User: The target is UPF0291 protein YlaC from Lactococcus lactis subsp. lactis: MAITNEQVERINELARKKKAEGLSEAELEEQALLRRAYLDSVKANFRSQVETIKVIDEKTGEDVTPDKLKEIQRKNGMRD

The starting antibody Fv is: VH: QVQLQESGPGLVKPSETLSLTCTVSGFSISNYLLHWVRQAPGKGLEWLGVIAFEGEPNYNTPFTSRLTISVDTSKNQFSLKLSSVTAADTAVYYCARFMPDDDHHWGQGTLVTVSS VL: EIVLTQSPDFQSVTPKEKVTITCRASQSVGSSLHWYQQKPDQSPKLLIKHATTLESGIPSRFSGSGSGTDFTLTINSLEAEDAATYYCQQSKQMPRTFGQGTKLEIK

Predicted complex (target, then binder):
């Protein structure tokens, strides 16, 4: 599940509040959950890009995707 | 206390691979996003990429074909390899920990010169 | 990618004056905008995080304002030690991007 703009702004709000006055126990739990959601969202985004990205030489039109990336894509069924 | 320290050769020959290691202390890398940033002499800051623990790295587009970022959790380290370097890759290289809910932490930086 | 454009690129300033540096984002970054100070041969030093929050240990003459696309770093009474290059940086999305920098020099 992708993290929303509202969740990102809540992370920023909690960071400002922590600096200014500290966080309650409930707010610390919320921060931990949002932190985990943020990390999961970033990992899911990175996985999606790796699984589908192709690097194309703009002069020749050739697929010059690095071999490491091609191997990952083949493993995941996203490339022949 | 959180510390990040870059290490590696300061001089790399053209066409070879630039290889750097960031050794961290004061935190476990398993719960953080870990970044590489560089700065060519007299120029601005350029973000290279990021890795999450047990995740795939994400690279800035110009570097996708040449850059590898990896993690060694047993040593509390993460590394950068940049292949096929040219003089344009001469820069100070920084490792960094950036998280939205934490302070931003930078390493000291290490100059790498690409020269014959 | 989110392009950050700072203004001015360079400014020669007199001590005790108020200095304003702006950062404009090509699309909204909410409050995910940070300001760094960099002196020669040093790593960047965080001044302001999340657009407005002063980092611990940073003098109160520094302040940040703005949200969305338009941001400002203010130095209310410039001191000689504030001669440096200043960068904004967005953390809204990957790739992370920096402004081109604003160099402040003492007259």
């Amino acid at each position: 599940m992708a993290i929303t703009n509202e969740q990102v702004e809540r992370i920023n709000e909690l960071a400002r509040k922590k600096k200014a006055e500290g966080l309650s126990e409930a707010e610390l739990e919320e921060q931990a959950l949002l932190r985990r959601a943020y990390l999961d969202s970033v990992k899911a985004n990175f996985r999606s890009q790796v699984e589908t990205i192709k690097v194309i030489d703009e002069k020749t039109g050739e697929d010059v995707t690095p071999d490491k990336l091609k191997e990952i894509q083949r493993k995941n069924g996203m490339r022949d | 206390q959180v510390q990040l320290q870059e290490s590696g050769p300061g001089l790399v020959k053209p066409s070879e691979t630039l290889s750097l290691t960031c050794t961290v202390s004061g935190f476990s890398i398993s719960n953080y996003l870990l970044h590489w940033v560089r700065q060519a002499p007299g120029k601005g800051l350029e973000w290279l990429g990021v890795i999450a623990f047990e995740g795939e790295p994400n690279y800035n587009t110009p570097f996708t074909s040449r850059l590898t970022i990896s993690v060694d959790t047993s040593k509390n380290q993460f590394s950068l390899k940049l292949s096929s370097v040219t003089a344009a890759d001469t820069a100070v290289y920084y490792c960094a920990r950036f998280m939205p809910d934490d302070d931003h932490h930078w390493g000291q930086g290490t100059l790498v010169t690409v020269s014959s | 990618e989110i392009v950050l454009t700072q203004s001015p690129d360079f400014q020669s300033v007199t001590p005790k004056e108020k200095v304003t540096i702006t950062c404009r984002a090509s699309q909204s970054v909410g409050s995910s905008l940070h300001w760094y100070q960099q002196k020669p041969d040093q790593s960047p030093k965080l001044l302001i995080k999340h657009a407005t929050t002063l980092e611990s240990g940073i003098p109160s003459r520094f302040s940040g304002s703005g949200s969305g696309t338009d941001f400002t770093l203010t130095i209310n009474s410039l001191e000689a030690e504030d001669a440096a290059t200043y960068y904004c940086q967005q953390s809204k999305q990957m790739p992370r991007t920096f402004g081109q920098g604003t160099k402040l020099e003492i007259k």

Expert: All structures and binding effects here are predicted rather than measured, so they may be mistaken.

User: Numbering each chain sequentially, what happens with heavy-chain M to E at position 99 and P to E at position 100?

Expert: In CDR-H3, M99 rests against target R35 and L39, and P100 against I11 and Y38. The pair performs about the same in silico, so the start remains the baseline. The antibody shifts, and the glutamates hydrogen-bond to target Y38 and N12, perhaps offsetting lost hydrophobic contact.

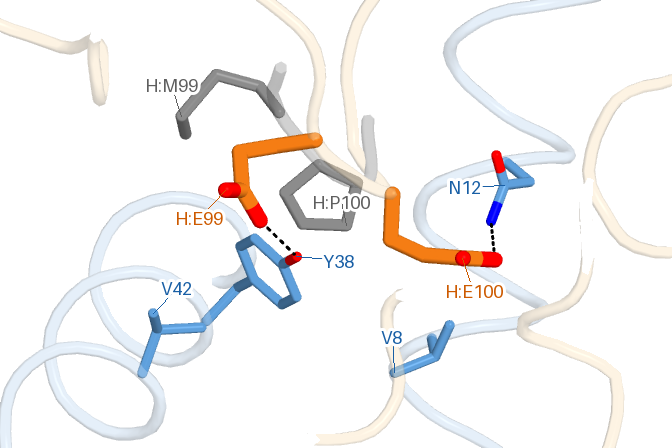
Heavy-chain M to E at position 99 and P to E at position 100 (old gray, new orange), with target V8, N12, Y38 and V42 (blue). Here and below, any dashes link polar atoms that lie close in one sampled model; only those that persist from model to model count as bonds in the text.

User: What about heavy-chain D to S at position 101 with light-chain M to T at position 94?

Expert: D101 forms a salt bridge with target R35, and M94 touches target F46. The variant is a poorer predicted binder and is dropped. No reliable pose emerges, so losing either contact could be responsible.

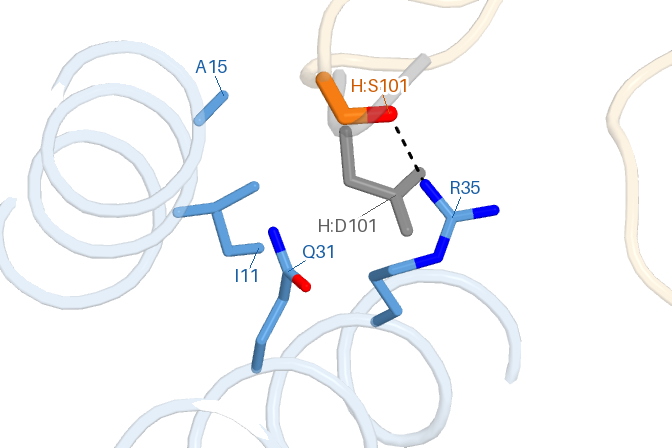
Heavy-chain D to S at position 101, with target I11, A15, Q31 and R35.

User: And heavy-chain Y to D at position 32 plus P to N at position 100?

Expert: Y32 lies against target R35, and P100 against I11 and Y38. Expected affinity hardly changes, and the baseline stays. D32 pairs with R35 while N100 hydrogen-bonds to target N12, apparently an even trade of packing for polar bonds.

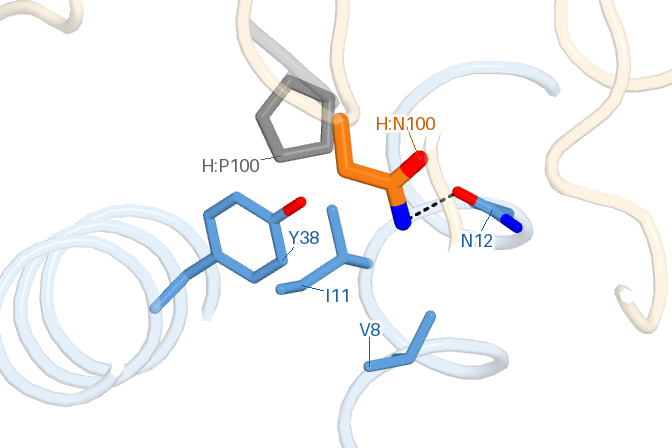
Heavy-chain P to N at position 100, with target V8, I11, N12 and Y38.

User: How about heavy-chain P to A at position 57 and P to L at position 100?

Expert: P57 in CDR-H2 grazes target F46 and V50, while P100 meets I11 and Y38. This round is neutral in silico, and neither mutation is kept. Leucine retains P100's partners, suggesting that it fills the same hydrophobic role.

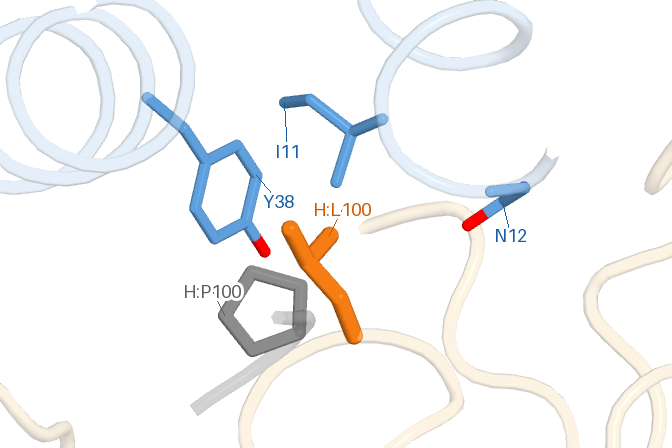
Heavy-chain P to L at position 100, with target I11, N12 and Y38.

User: What of heavy-chain N to K at position 58 with light-chain G to L at position 30?

Expert: N58 touches target F46 and hydrogen-bonds to Q49; G30 in CDR-L1 scarcely reaches target E9. Predicted binding is similar, so the baseline holds. L30 covers target N5, V8 and E9, but K58 loses the asparagine's contacts, and the effects may cancel.

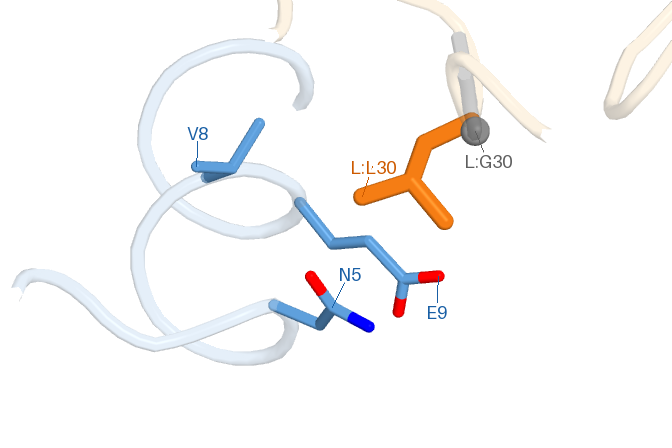
Light-chain G to L at position 30, with target N5, V8 and E9.

User: And heavy-chain D to Q at position 101 with light-chain S to Q at position 56?

Expert: D101 pairs with target R35, while S56 brushes target K19. The mutations are expected to hurt and are set aside. The pose is uncertain, but neutral glutamine cannot form a salt bridge, a plausible cost.

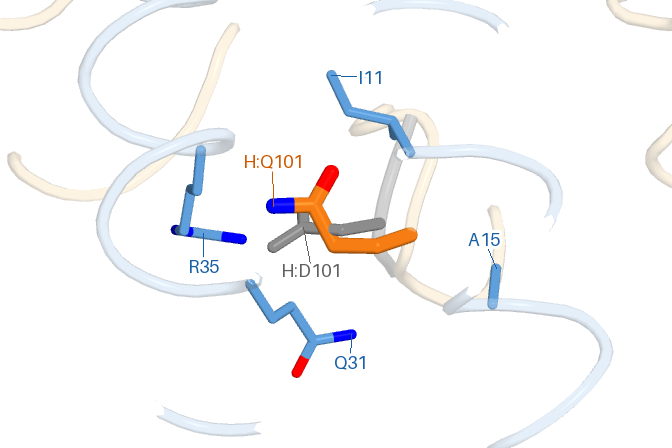
Heavy-chain D to Q at position 101, with target I11, A15, Q31 and R35.

User: What about light-chain G to L at position 30 and T to S at position 53?

Expert: G30 has little contact with target E9, and T53 in CDR-L2 leans on target K19. This variant outperforms the baseline in silico and replaces it. L30 again lies across target N5, V8 and E9, while S53 skims R16. Leucine's added surface may help, though neither mutation is tested alone.

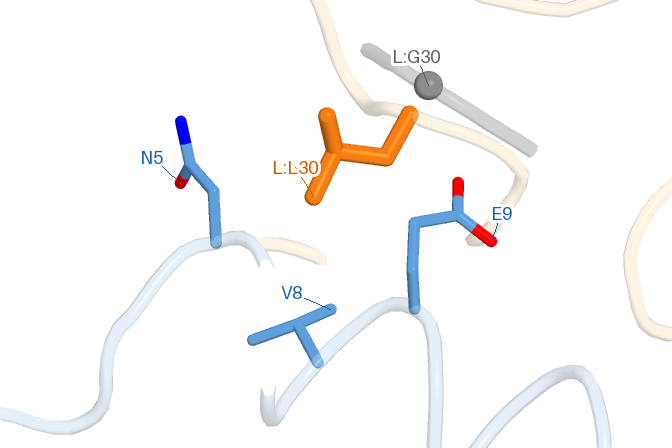
Light-chain G to L at position 30, with target N5, V8 and E9.

User: And heavy-chain P to F at position 100 with D to T at position 101?

Expert: P100 contacts target I11 and Y38; D101 here only grazes target I11, A15, Q31 and R35. The variant underperforms badly in silico and is dropped. No trustworthy pose results, but the bulky ring or the lost charge could be to blame.

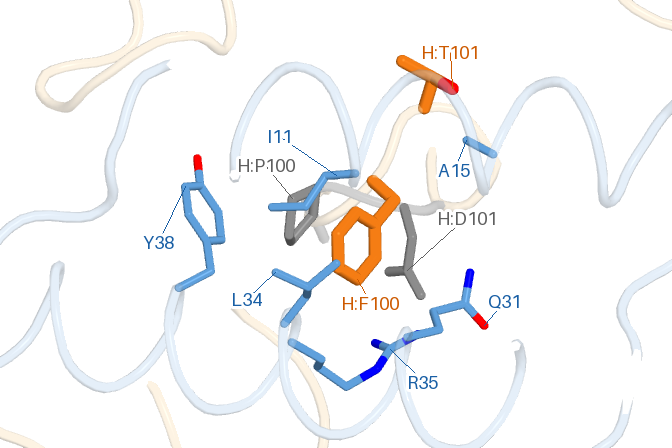
Heavy-chain P to F at position 100 and D to T at position 101, with target I11, Q31, R35 and Y38.

User: How does heavy-chain Y to Q at position 32 fare with light-chain S to Y at position 53?

Expert: Y32 sits against target R35, and S53 lightly touches target R16. The pair is expected to reduce affinity and is not kept. Without a dependable pose, lost aromatic packing and crowding near R16 are only guesses.

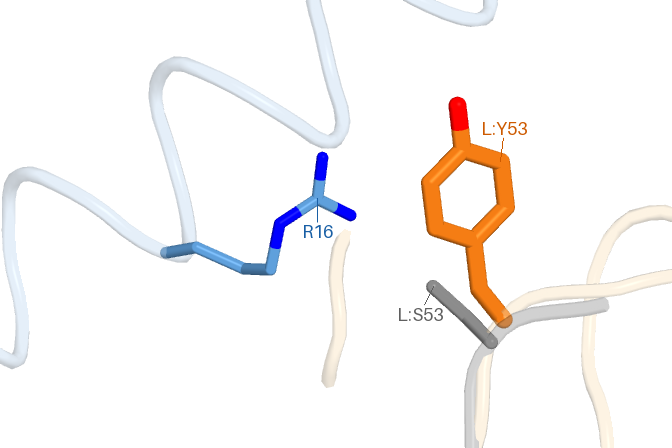
Light-chain S to Y at position 53, with target R16.

User: What about heavy-chain N to A at position 31 with light-chain H to L at position 50?

Expert: N31's backbone hydrogen-bonds to target R35; H50 touches target N12 and A15 and makes a backbone hydrogen bond with R16. This is probably a poorer predicted binder, so the baseline stands. A31 makes little contact and L50 keeps only N12, so lost hydrogen bonds may matter.

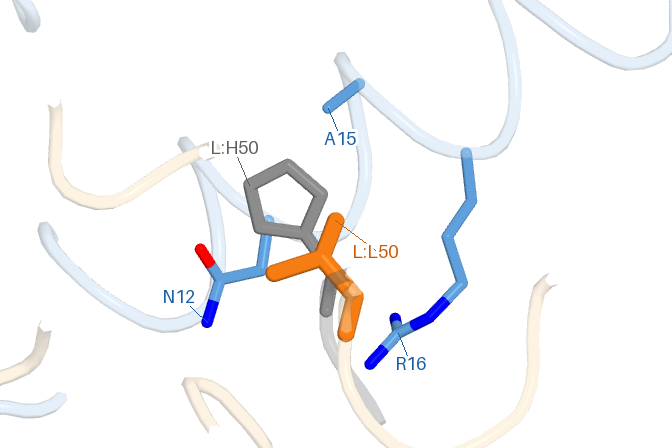
Light-chain H to L at position 50, with target N12, A15 and R16.

User: And heavy-chain F to D at position 53 plus N to K at position 58?

Expert: In CDR-H2, F53 now just brushes target K43, and N58 rests on target F46. The pair is expected to enhance affinity greatly and becomes the baseline. D53 and neighbouring heavy-chain E54 form salt bridges with K43, while K58 hydrogen-bonds to target N45 and lies along F46 and Q49. Charge matching likely contributes, though neither mutation is isolated.

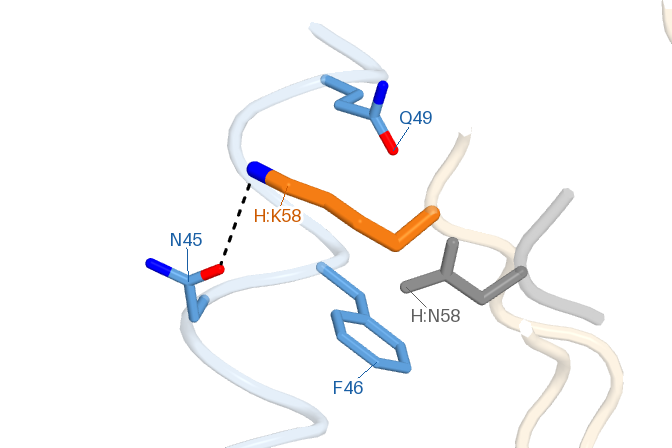
Heavy-chain N to K at position 58, with target N45, F46 and Q49.

User: What of heavy-chain P to I at position 100 with light-chain S to T at position 53?

Expert: P100 meets target I11 and Y38, and S53 meets target R16. The result is a far poorer predicted binder and is discarded. I100 adds target V8 and T53 switches to K19, but heavy-chain L33 loses target Y38 and V42. The branched side chains may disturb how the loops sit.

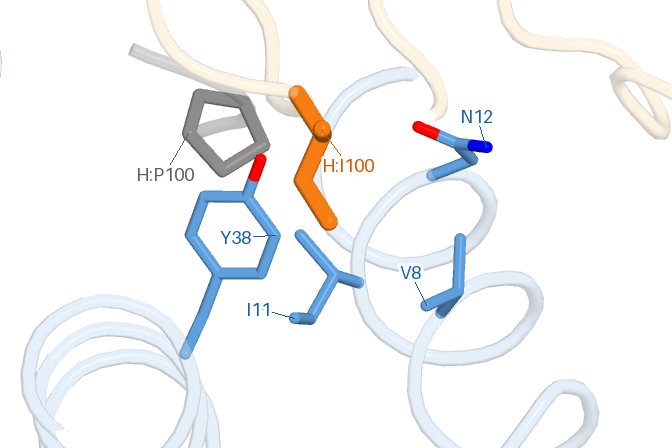
Heavy-chain P to I at position 100, with target V8, I11, N12 and Y38.

User: How about heavy-chain Y to S at position 59 with light-chain H to Q at position 50?

Expert: Y59 skims target Q49, while H50 engages target N12, A15 and R16. These mutations are expected to hurt considerably, and the baseline remains. The antibody moves, S59 has no stable contact and Q50 retains only N12, again suggesting that histidine helps seat the light chain.

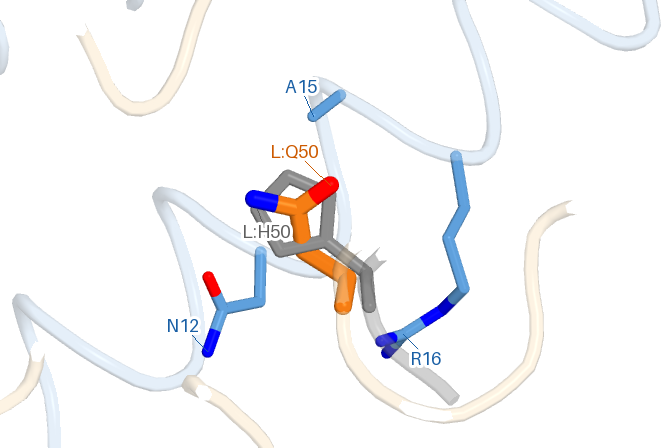
Light-chain H to Q at position 50, with target N12, A15 and R16.

User: And heavy-chain P to T at position 57 with light-chain K to L at position 92?

Expert: P57 grazes target F46 and Q49; K92 in CDR-L3 hydrogen-bonds to target N5. The pair is expected to help slightly and is carried forward. T57 stays peripheral, while L92 settles against target V8, a hydrophobic match that may explain the gain.

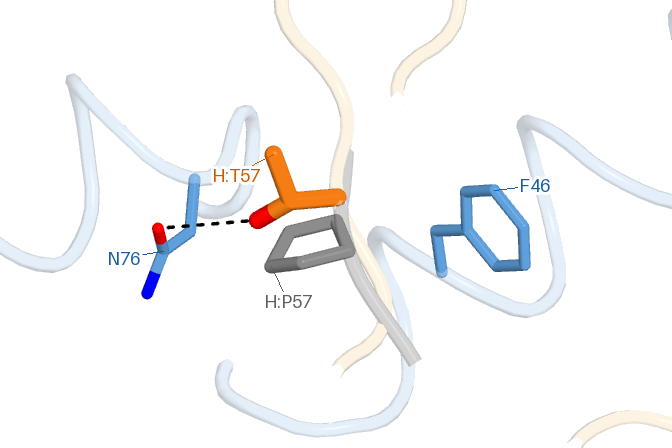
Heavy-chain P to T at position 57, with target F46 and N76.

User: What about heavy-chain D to Q at position 101 with light-chain S to Y at position 31?

Expert: D101 pairs with target R35, and S31 hydrogen-bonds to target E9, N12 and R16. Expected affinity falls sharply, so neither mutation stays. With no reliable pose, disruption of these polar contacts is only a likely explanation.

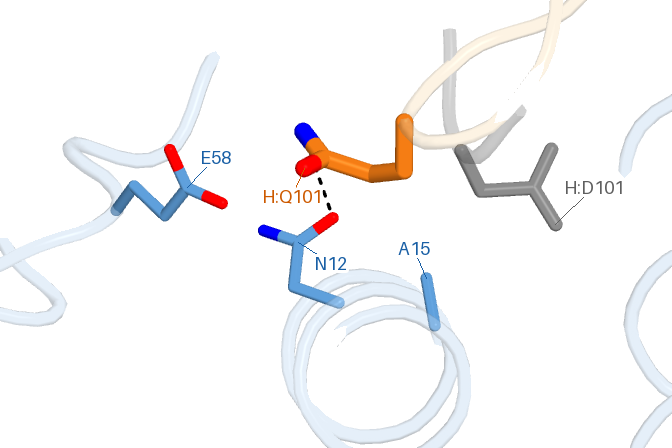
Heavy-chain D to Q at position 101, with target N12, A15 and E58.

User: And heavy-chain T to A at position 57 with light-chain M to L at position 94?

Expert: T57 brushes target F46, and M94 presses against it. The variant underperforms in silico, leaving the baseline unchanged. Both new residues keep those contacts, and although heavy-chain D103 loses a salt bridge to target K19, the cause is unclear.

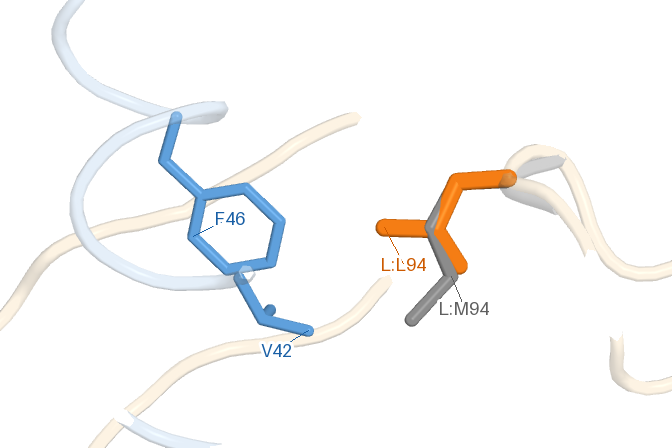
Light-chain M to L at position 94, with target V42 and F46.

User: Which design is best overall, and what does this target want?

Expert: The best carries heavy-chain D53, T57 and K58 with light-chain L30, S53 and L92. It is a far better predicted binder than the start, with a moderately confident interface: VH: QVQLQESGPGLVKPSETLSLTCTVSGFSISNYLLHWVRQAPGKGLEWLGVIADEGETKYNTPFTSRLTISVDTSKNQFSLKLSSVTAADTAVYYCARFMPDDDHHWGQGTLVTVSS VL: EIVLTQSPDFQSVTPKEKVTITCRASQSVLSSLHWYQQKPDQSPKLLIKHATSLESGIPSRFSGSGSGTDFTLTINSLEAEDAATYYCQQSLQMPRTFGQGTKLEIK

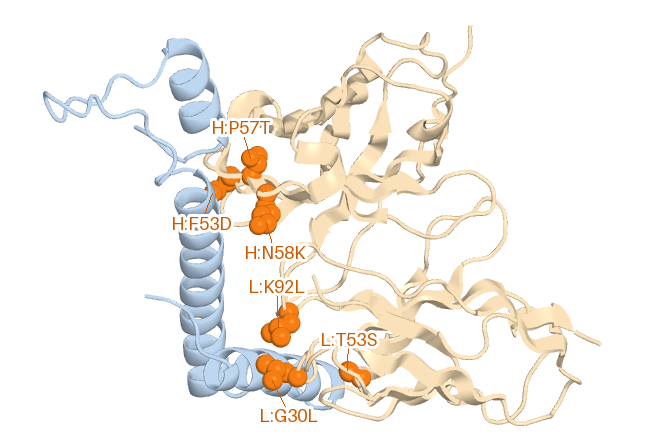
The final complex, with the target pale blue, the antibody pale orange and side chains differing from the start as orange spheres.

The predictions favor acidic side chains facing the positive charges on the target's helices: heavy-chain D53, E54 and E56 around target K43 and R47, and heavy-chain D101 at target R35. They also favor hydrophobic cover, with light-chain L30 and L92 on target V8, heavy-chain L33 and P100 on target Y38, and heavy-chain K58's long side chain and light-chain M94 on target F46. Small, polar light-chain S31 and the ring of light-chain H50 suit target N12 and R16.

With the caveat that every mutation comes paired, the predictions disfavor neutralizing heavy-chain D101, replacing light-chain H50 or M94, and enlarging light-chain S31 or S53. Heavy-chain position 100 tolerates E, N and L, but variants with F or I there fare much worse.